Engineer: The target is phosphofructokinase from Prochlorococcus, possibly just one domain: MKIVHLVISGLFAIMLWWQYPVLASEEIEFKTYMNSWNENIEKASRYLKEAEAEFKRGDELQGCVKQRQAAKYGIKGTESLIKAFEISESTSDLSNIQSGLDKWKELRDFC

The starting binder is an antibody Fv: VH: QVQLVQSGAEVKKPGASVKVSCKASGYTFTNYSMNWVRQAPGQGLEWMGNIDPSSGRTNYNEKFKNRVTMTRDTSTSTVYMELSSLRSEDTAVYYCARFDYPDVDYWGQGTLVTVSS VL: DIVMTQSPDSLAVSLGERATINCKSSQSKILMDLGPNFLTWYQQKPGQPPKLLIYWTSSRASGVPDRFSGSGSGTDFTLTISSLQAEDVAVYYCQNNLIPPYTFGGGTKVEIK

A model of the two together, with the target as the first chain:
């Protein structure tokens, strides 16, 4: 009695393997930019509070120093946020995020 | 198909601890933060904190900071929330939720924790 | 420490009439004006988890009917249901998602008058 050989197909495993690296790379890039957003916006918020306190006590020089620091981190964070959503191919309208970036630049330049 | 499946309901006495689990599937577990939100009967939603599964770093609501611990096990794609020194006002439904993307969120089914003597 | 204040606590509206829900953030107005408007609205029905309704102040989530709209800027935000339907009876929550803590509003219960 002859034994029939079973053909094992590895093609399906190879095709699935090719998809996983691409998806993982995009998710890692998204997370990287979102982490940059979170870190930078927290710093921007802190320096903005400090600038407000300096202006309230009448120290315009230190107020402007802190305000420019806040804007530096606000710009960097917002640029990272834009990159994150560009990578995700979100259908969401980014115009309000872009408007926020412009406002951070105005804040930097005001002083 | 993203799914967040939570552990079953628990009954606890005051002073005890509870540990609720949330098993994630359908996405890369370490790439997204997991949040915990509770809701006491007839009350509103209360954010308790979150965890980044890749680093284990947490942010806690100050109200719970001294009683809550959030952990994860990346090998099982599971996050845990432990609340200690339980009181009757801790009776609530506890949700895990992922809302890193703005246009879509995912919520677990909720876990009822009842604290009674 | 961020507080999200919703008003009213409850609202009774006739079918087909407009419902308006307000939410105010205690976050720095300057930060809210500069940052993206990461204000989220949720709908919650009894025995269910919250459901995403509006993100980024005014963007409707997929499958949300056109009668739901969000607006606002700075620290003041509004959810509007232009023509209340029976299935819109729920509790509505705002949440500011800009920076932790990701605090929810106290909720607004919407009922049919």
């Amino acid at each position: 009695m002859k034994i029939v050989h079973l053909v094992i197909s590895g093609l399906f495993a190879i095709m699935l393997w090719w998809q996983y690296p691409v998806l993982a790379s995009e998710e890692i890039e998204f997370k990287t930019y979102m982490n940059s957003w979170n870190e930078n916006i927290e710093k921007a918020s802190r320096y903005l509070k400090e600038a407000e306190a300096e202006f309230k006590r009448g120290d315009e020089l230190q107020g402007c120093v802190k305000q420019r620091q806040a804007a530096k981190y606000g710009i960097k964070g917002t640029e990272s946020l834009i990159k994150a959503f560009e990578i995700s191919e979100s259908t969401s309208d980014l115009s309000n995020i872009q408007s926020g970036l412009d406002k951070w630049k105005e804040l930097r330049d005001f002083c | 198909q993203v799914q967040l499946v939570q552990s079953g309901a628990e009954v606890k006495k005051p002073g005890a601890s509870v540990k609720v689990s949330c098993k994630a599937s359908g996405y890369t577990f370490t790439n997204y933060s997991m949040n915990w939100v509770r809701q006491a009967p007839g009350q509103g939603l209360e954010w308790m904190g979150n965890i980044d599964p890749s680093s284990g770093r947490t942010n806690y609501n100050e109200k719970f900071k001294n009683r809550v611990t959030m952990t994860r096990d990346t090998s099982t794609s599971t996050v845990y929330m432990e609340l200690s020194s339980l009181r009757s006002e801790d009776t609530a439904v506890y949700y895990c939720a992922r809302f890193d993307y703005p246009d879509v969120d995912y919520w677990g089914q909720g876990t009822l924790v009842t604290v009674s003597s | 420490d961020i507080v999200m204040t919703q008003s009213p606590d409850s609202l009774a509206v006739s079918l087909g009439e407009r419902a308006t829900i307000n939410c105010k953030s205690s976050q720095s107005k300057i930060l809210m004006d500069l940052g993206p408007n990461f204000l989220t609205w949720y709908q919650q029905k009894p025995g269910q988890p919250p459901k995403l309704l509006i993100y980024w102040t005014s963007s409707r989530a997929s499958g949300v009917p056109d009668r739901f709209s969000g607006s606002g800027s700075g620290t003041d935000f509004t959810l509007t249901i232009s023509s209340l339907q029976a299935e819109d009876v729920a509790v509505y929550y705002c949440q500011n998602n800009l920076i932790p803590p990701y605090t929810f509003g106290g909720g607004t219960k919407v009922e049919i008058k």

Where does it sit?

Analyst: On a largely helical surface. The heavy chain meets target Glu27, Phe30, Lys31 and Phe85, while light CDR-L1 lies across target Trp37, Leu48, Lys103 and Trp104. Numbering is sequential along each chain, and residues labelled heavy or light are the binder's. All structures and binding outcomes here are computed, not measured.

Engineer: Heavy Pro102, in CDR-H3, rests against target Phe85. Does P102K improve binding, or is it a liability?

Analyst: Neither; it's predicted to be neutral. Lysine lies against target Ser88 instead, and heavy Tyr101 trades target Phe30 for Met34. The starting design remains the reference.

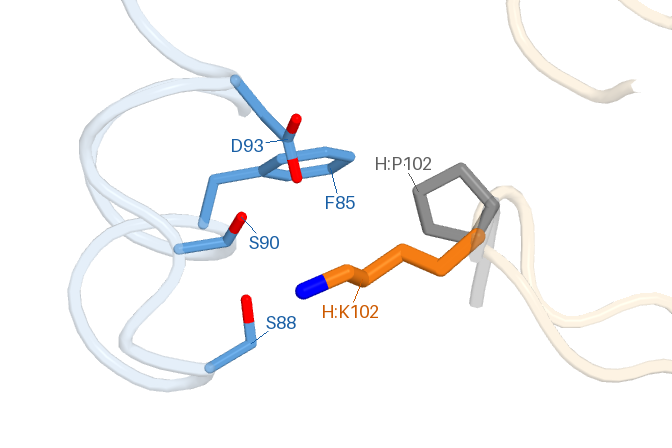
Heavy P102K near target Phe85 and Ser88, with the old side chain gray, the new one orange and target residues blue. Here and below, any dashes link polar atoms that lie close in one sampled model; the text follows the consensus of the predictions, so the two can differ.

Engineer: Light Asp33, in CDR-L1, has a backbone hydrogen bond with target Lys103. Is binding worse or better with D33L?

Analyst: Far worse, by prediction. Leucine contacts target Gly100, Lys103 and Trp104, but the binder shifts, losing hydrogen bonds to Glu27 and Glu52. A greasy side chain here may pull the loop out of place.

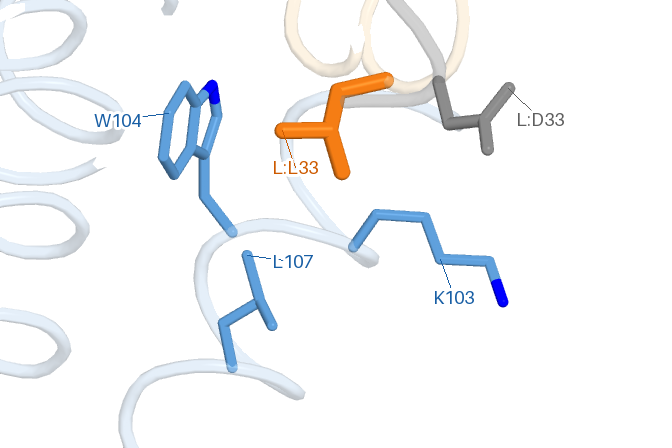
Light D33L with target Lys103, Trp104 and Leu107.

Engineer: Take light D33V with light L98V, where CDR-L3's leucine touches target Trp37. Is that variant a weaker or stronger partner?

Analyst: Weaker, the predictions suggest. Light Val33 meets target Lys103 and Trp104, and light Val98 meets Trp37 and Ile41. The binder again moves and loses its Glu52 hydrogen bond. That echoes D33L, though either edit could be responsible.

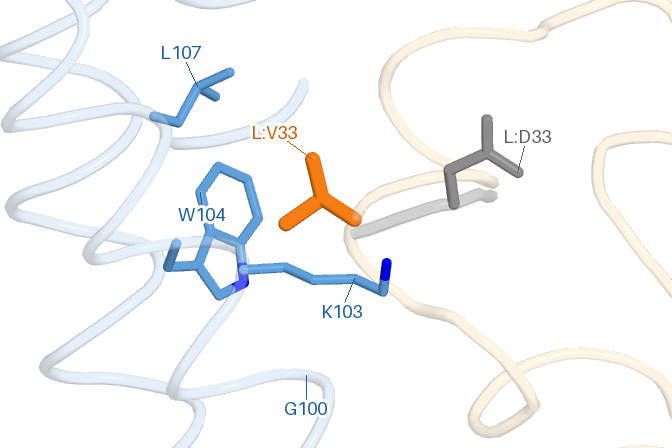
Light D33V with target Gly100, Lys103 and Trp104.

Engineer: Light Gly35 grazes target Trp104, and light Asn97 has no lasting contact. True or false: G35V with N97L would boost affinity.

Analyst: True, predicted affinity goes up, and this becomes the reference. Valine nestles against target Trp37 and Ile41, and light Pro36 reaches Ile97, although contacts with Ser92 and Leu94 go. Light Leu97 stays off the target. Covering a hydrophobic patch plausibly helps, but the trial doesn't separate the edits.

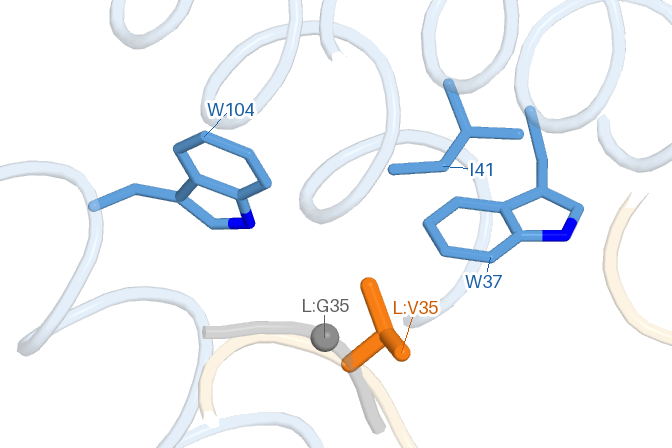
Light G35V with target Trp37, Ile41 and Trp104.

Engineer: Light Pro100, in CDR-L3, has no steady hold on the target. Give me a call on P100R: keep, cut, or indifferent?

Analyst: Keep; modelled binding improves, so the reference takes it. Arginine forms a salt bridge with target Glu42, and that charge pairing is the likely benefit. Heavy Tyr32 also gains a hydrogen bond to target Glu27, while light Ile99 leaves Ile41.

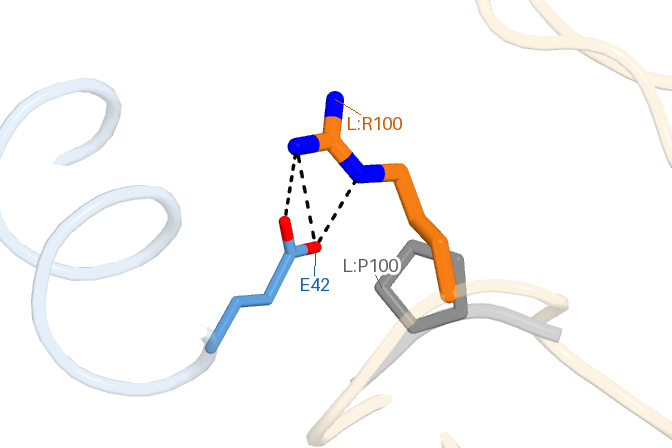
Light P100R with target Glu42.

Engineer: Light Leu34 leans on target Lys103 and Trp104, with a backbone hydrogen bond to the latter. Is the L34S variant worse at binding than the reference?

Analyst: Yes, it is predicted to be worse. Serine keeps those contacts, but light Asp33 loses its bond to target Lys103. A small polar side chain probably covers the tryptophan less well.

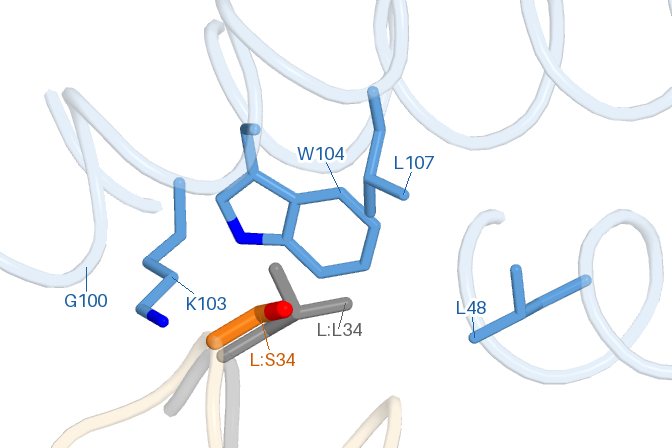
Light L34S with target Lys103, Trp104 and Leu107.

Engineer: Heavy Ser33, in CDR-H1, makes no consistent contact. Does S33H help binding or hinder it?

Analyst: It improves computed binding and joins the reference. Histidine lies against target Lys31 and hydrogen-bonds to Asn35, apparently spanning a gap too wide for serine.

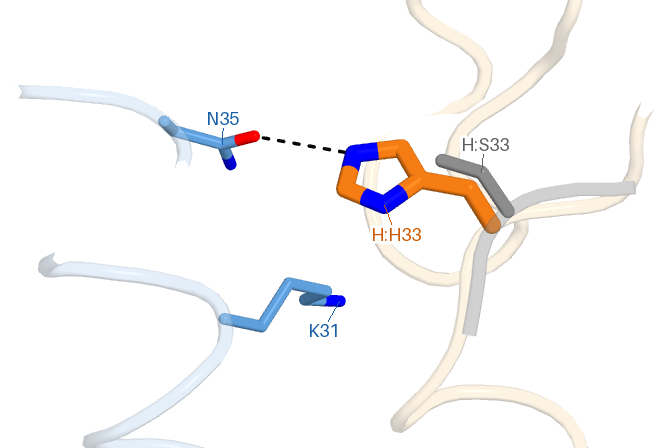
Heavy S33H with target Lys31 and Asn35.

Engineer: Light Tyr102, in CDR-L3, only brushes target Asn38. Is binding worse or better with Y102N?

Analyst: Much worse, in the prediction. Asparagine makes no stable contact, the binder shifts, and heavy His33 loses its bond to target Asn35. Tyrosine's faint contact hardly explains that; its ring may support the surrounding loops.

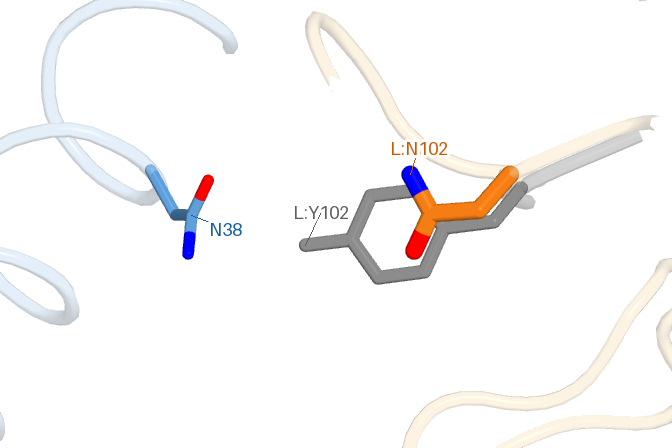
Light Y102N with target Asn38.

Engineer: Heavy Arg57, in CDR-H2, just reaches target Glu39. Does R57K make a weaker or stronger partner?

Analyst: Apparently neither. Lysine forms a salt bridge with Glu39, yet predicted binding is level, so the reference stands. The pairing may be too exposed to water to add much.

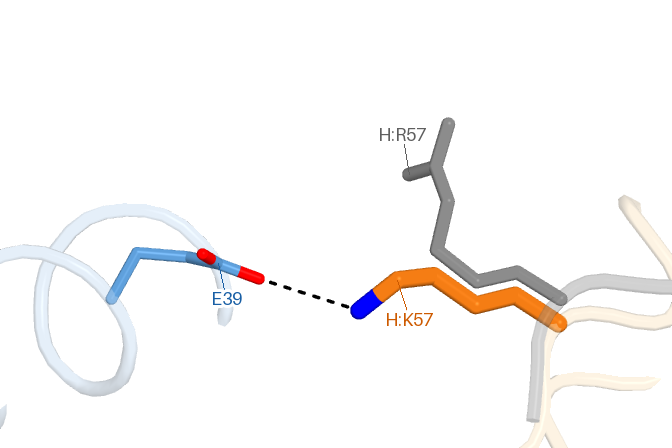
Heavy R57K with target Glu39.

Engineer: Heavy Tyr32 touches and hydrogen-bonds to target Glu27, and light Leu34 still sits on Lys103 and Trp104. True or false: heavy Y32F with light L34I would raise affinity.

Analyst: False; expected affinity stays level, and neither is kept. Phenylalanine still touches target Glu27, while isoleucine covers Gly100, Lys103 and Trp104. Both positions lose their hydrogen bonds, so retaining bulk may matter more.

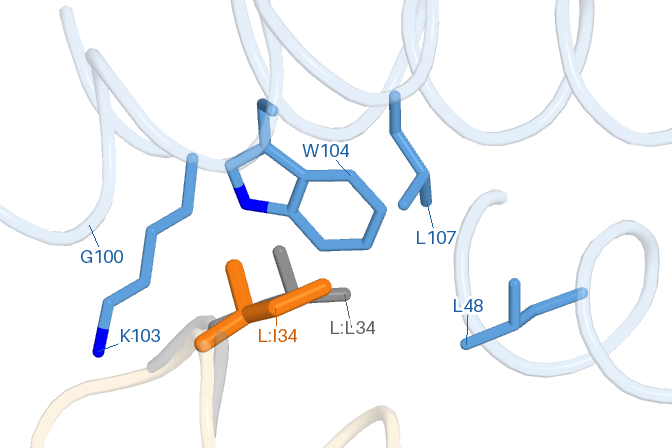
Light L34I with target Gly100, Lys103 and Trp104.

Engineer: Light Ile30, in CDR-L1, sits against target Leu48 and Glu52. Keep, cut, or indifferent on I30L?

Analyst: Indifferent; modelled binding is flat, and isoleucine stays. Leucine touches the same residues, presumably offering an equivalent hydrophobic surface.

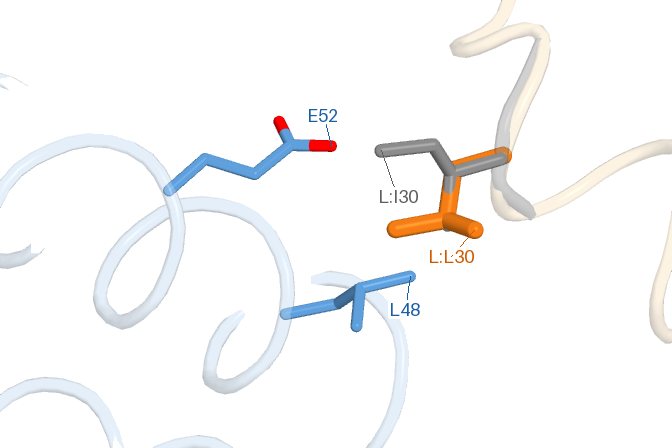
Light I30L with target Leu48 and Glu52.

Engineer: Back to light Tyr102, at the fringe of target Asn38. Does Y102R bind worse than the reference?

Analyst: Yes, it is computed to be worse, even though arginine hydrogen-bonds to Asn38. With asparagine also costly, the aromatic ring seems worth more than a new polar contact.

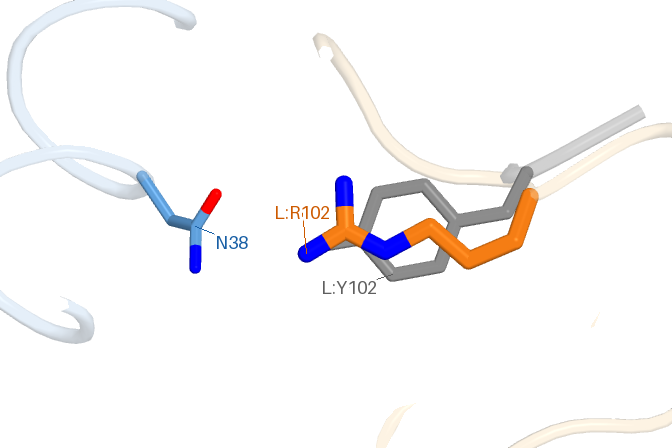
Light Y102R with target Asn38.

Engineer: Light Trp56, in CDR-L2, rests on target Phe85 and Asp93. Is W56Y an improvement or a liability?

Analyst: Neither; the prediction is neutral, and tryptophan stays. Tyrosine keeps both contacts, so a smaller aromatic seems sufficient.

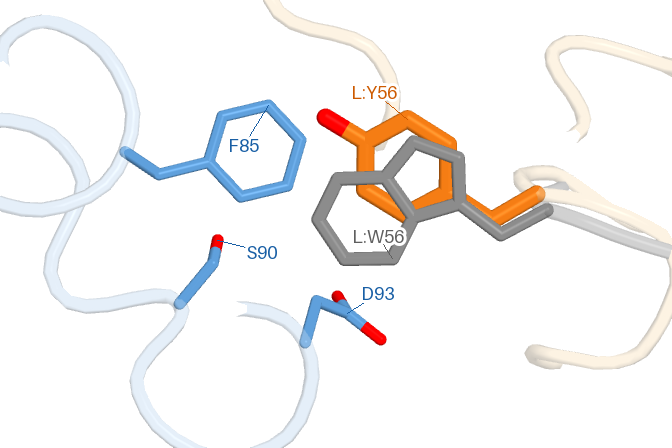
Light W56Y with target Phe85 and Asp93.

Engineer: Light Leu98 now skims target Trp37, Asn38 and Ile41, and light Arg100 pairs with Glu42. Is binding worse or better with L98R plus R100P?

Analyst: Predicted binding is far worse. Neither new residue holds the target, and heavy Asn31 and Tyr32 lose contacts with Glu27. Losing the salt bridge probably hurts, given the earlier gain from P100R, but a charge beside the hydrophobic patch may contribute too.

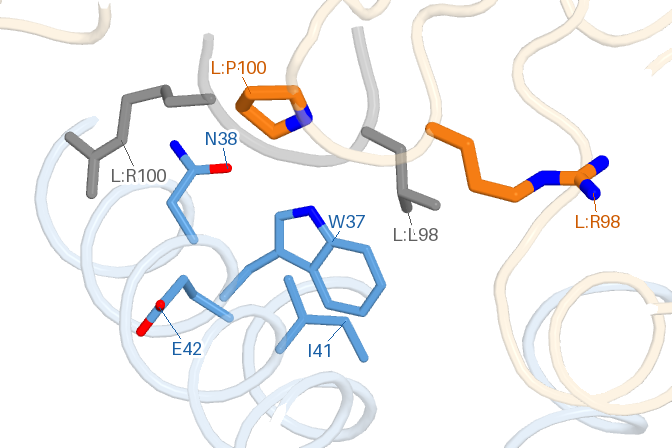
Light L98R and R100P with target Trp37, Asn38, Ile41 and Glu42.

Engineer: Heavy His33 contacts target Lys31 and Asn35, and light Asp33 has its backbone bond to Lys103. Do heavy H33Y and light D33K together make a weaker or stronger partner?

Analyst: Neither, as modelled, so they aren't adopted. Tyrosine preserves the Lys31 contact and Asn35 hydrogen bond, while lysine scarcely meets target Lys103. Unless the edits offset each other, light position 33 tolerates either charge better than it does leucine.

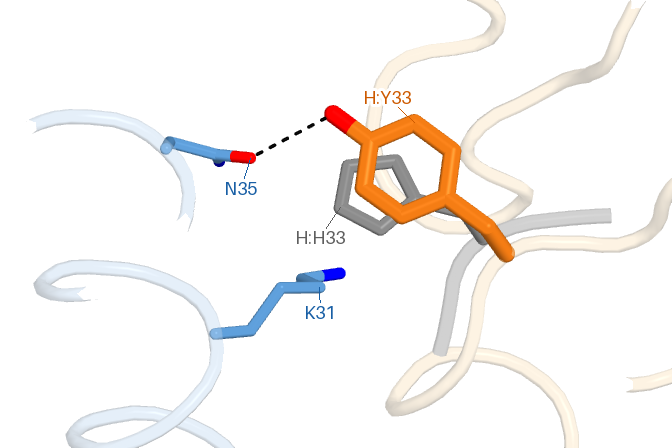
Heavy H33Y with target Lys31 and Asn35.

Engineer: Heavy Tyr101, in CDR-H3, lies against target Phe30. True or false: Y101H would boost affinity.

Analyst: False; predicted affinity holds steady, and tyrosine remains. Histidine also rests on Phe30, suggesting either ring serves.

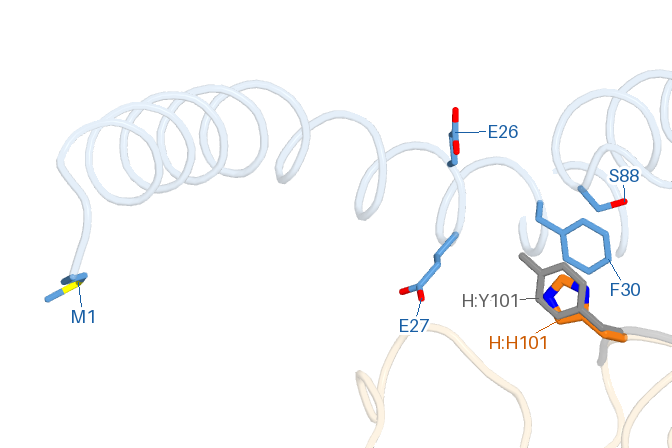
Heavy Y101H with target Glu27 and Phe30.

Engineer: Which design comes out best?

Analyst: The one carrying light G35V, N97L and P100R with heavy S33H. It is predicted to bind far better than the start, with a confidently modelled interface: VH: QVQLVQSGAEVKKPGASVKVSCKASGYTFTNYHMNWVRQAPGQGLEWMGNIDPSSGRTNYNEKFKNRVTMTRDTSTSTVYMELSSLRSEDTAVYYCARFDYPDVDYWGQGTLVTVSS VL: DIVMTQSPDSLAVSLGERATINCKSSQSKILMDLVPNFLTWYQQKPGQPPKLLIYWTSSRASGVPDRFSGSGSGTDFTLTISSLQAEDVAVYYCQNLLIRPYTFGGGTKVEIK

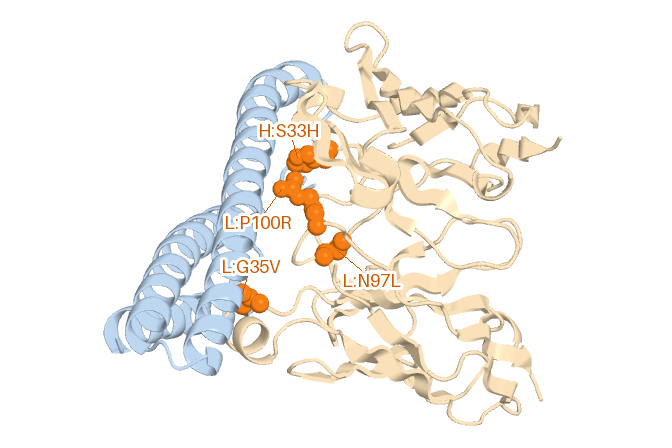
The final complex, with the target pale blue, the binder pale orange and side chains that differ from the start as orange spheres.

Engineer: What does this target want from a binder?

Analyst: The predictions favor hydrophobic cover from CDR-L1: leucine or isoleucine at light 30 and 34 for target Leu48 and Trp104, and probably valine at light 35, introduced alongside light Leu97, for Trp37 and Ile41. Light Leu31, Pro36 and Phe38 complete that surface, though they are never varied.

Around it, they favor light Arg100 against target Glu42, and a hydrogen-bonding ring at heavy 33 for Lys31 and Asn35. Heavy Asn31 and Asp52 hold target Glu27 and Lys31, while rings at heavy 101 and light 56 suit Phe30 and Phe85.

They disfavor leucine, and perhaps valine, at light 33, serine at light 34, and pairing L98R with R100P. They also favor leaving light Tyr102 in place, however little of the target it touches. An added salt bridge or hydrogen bond does not by itself ensure better predicted binding.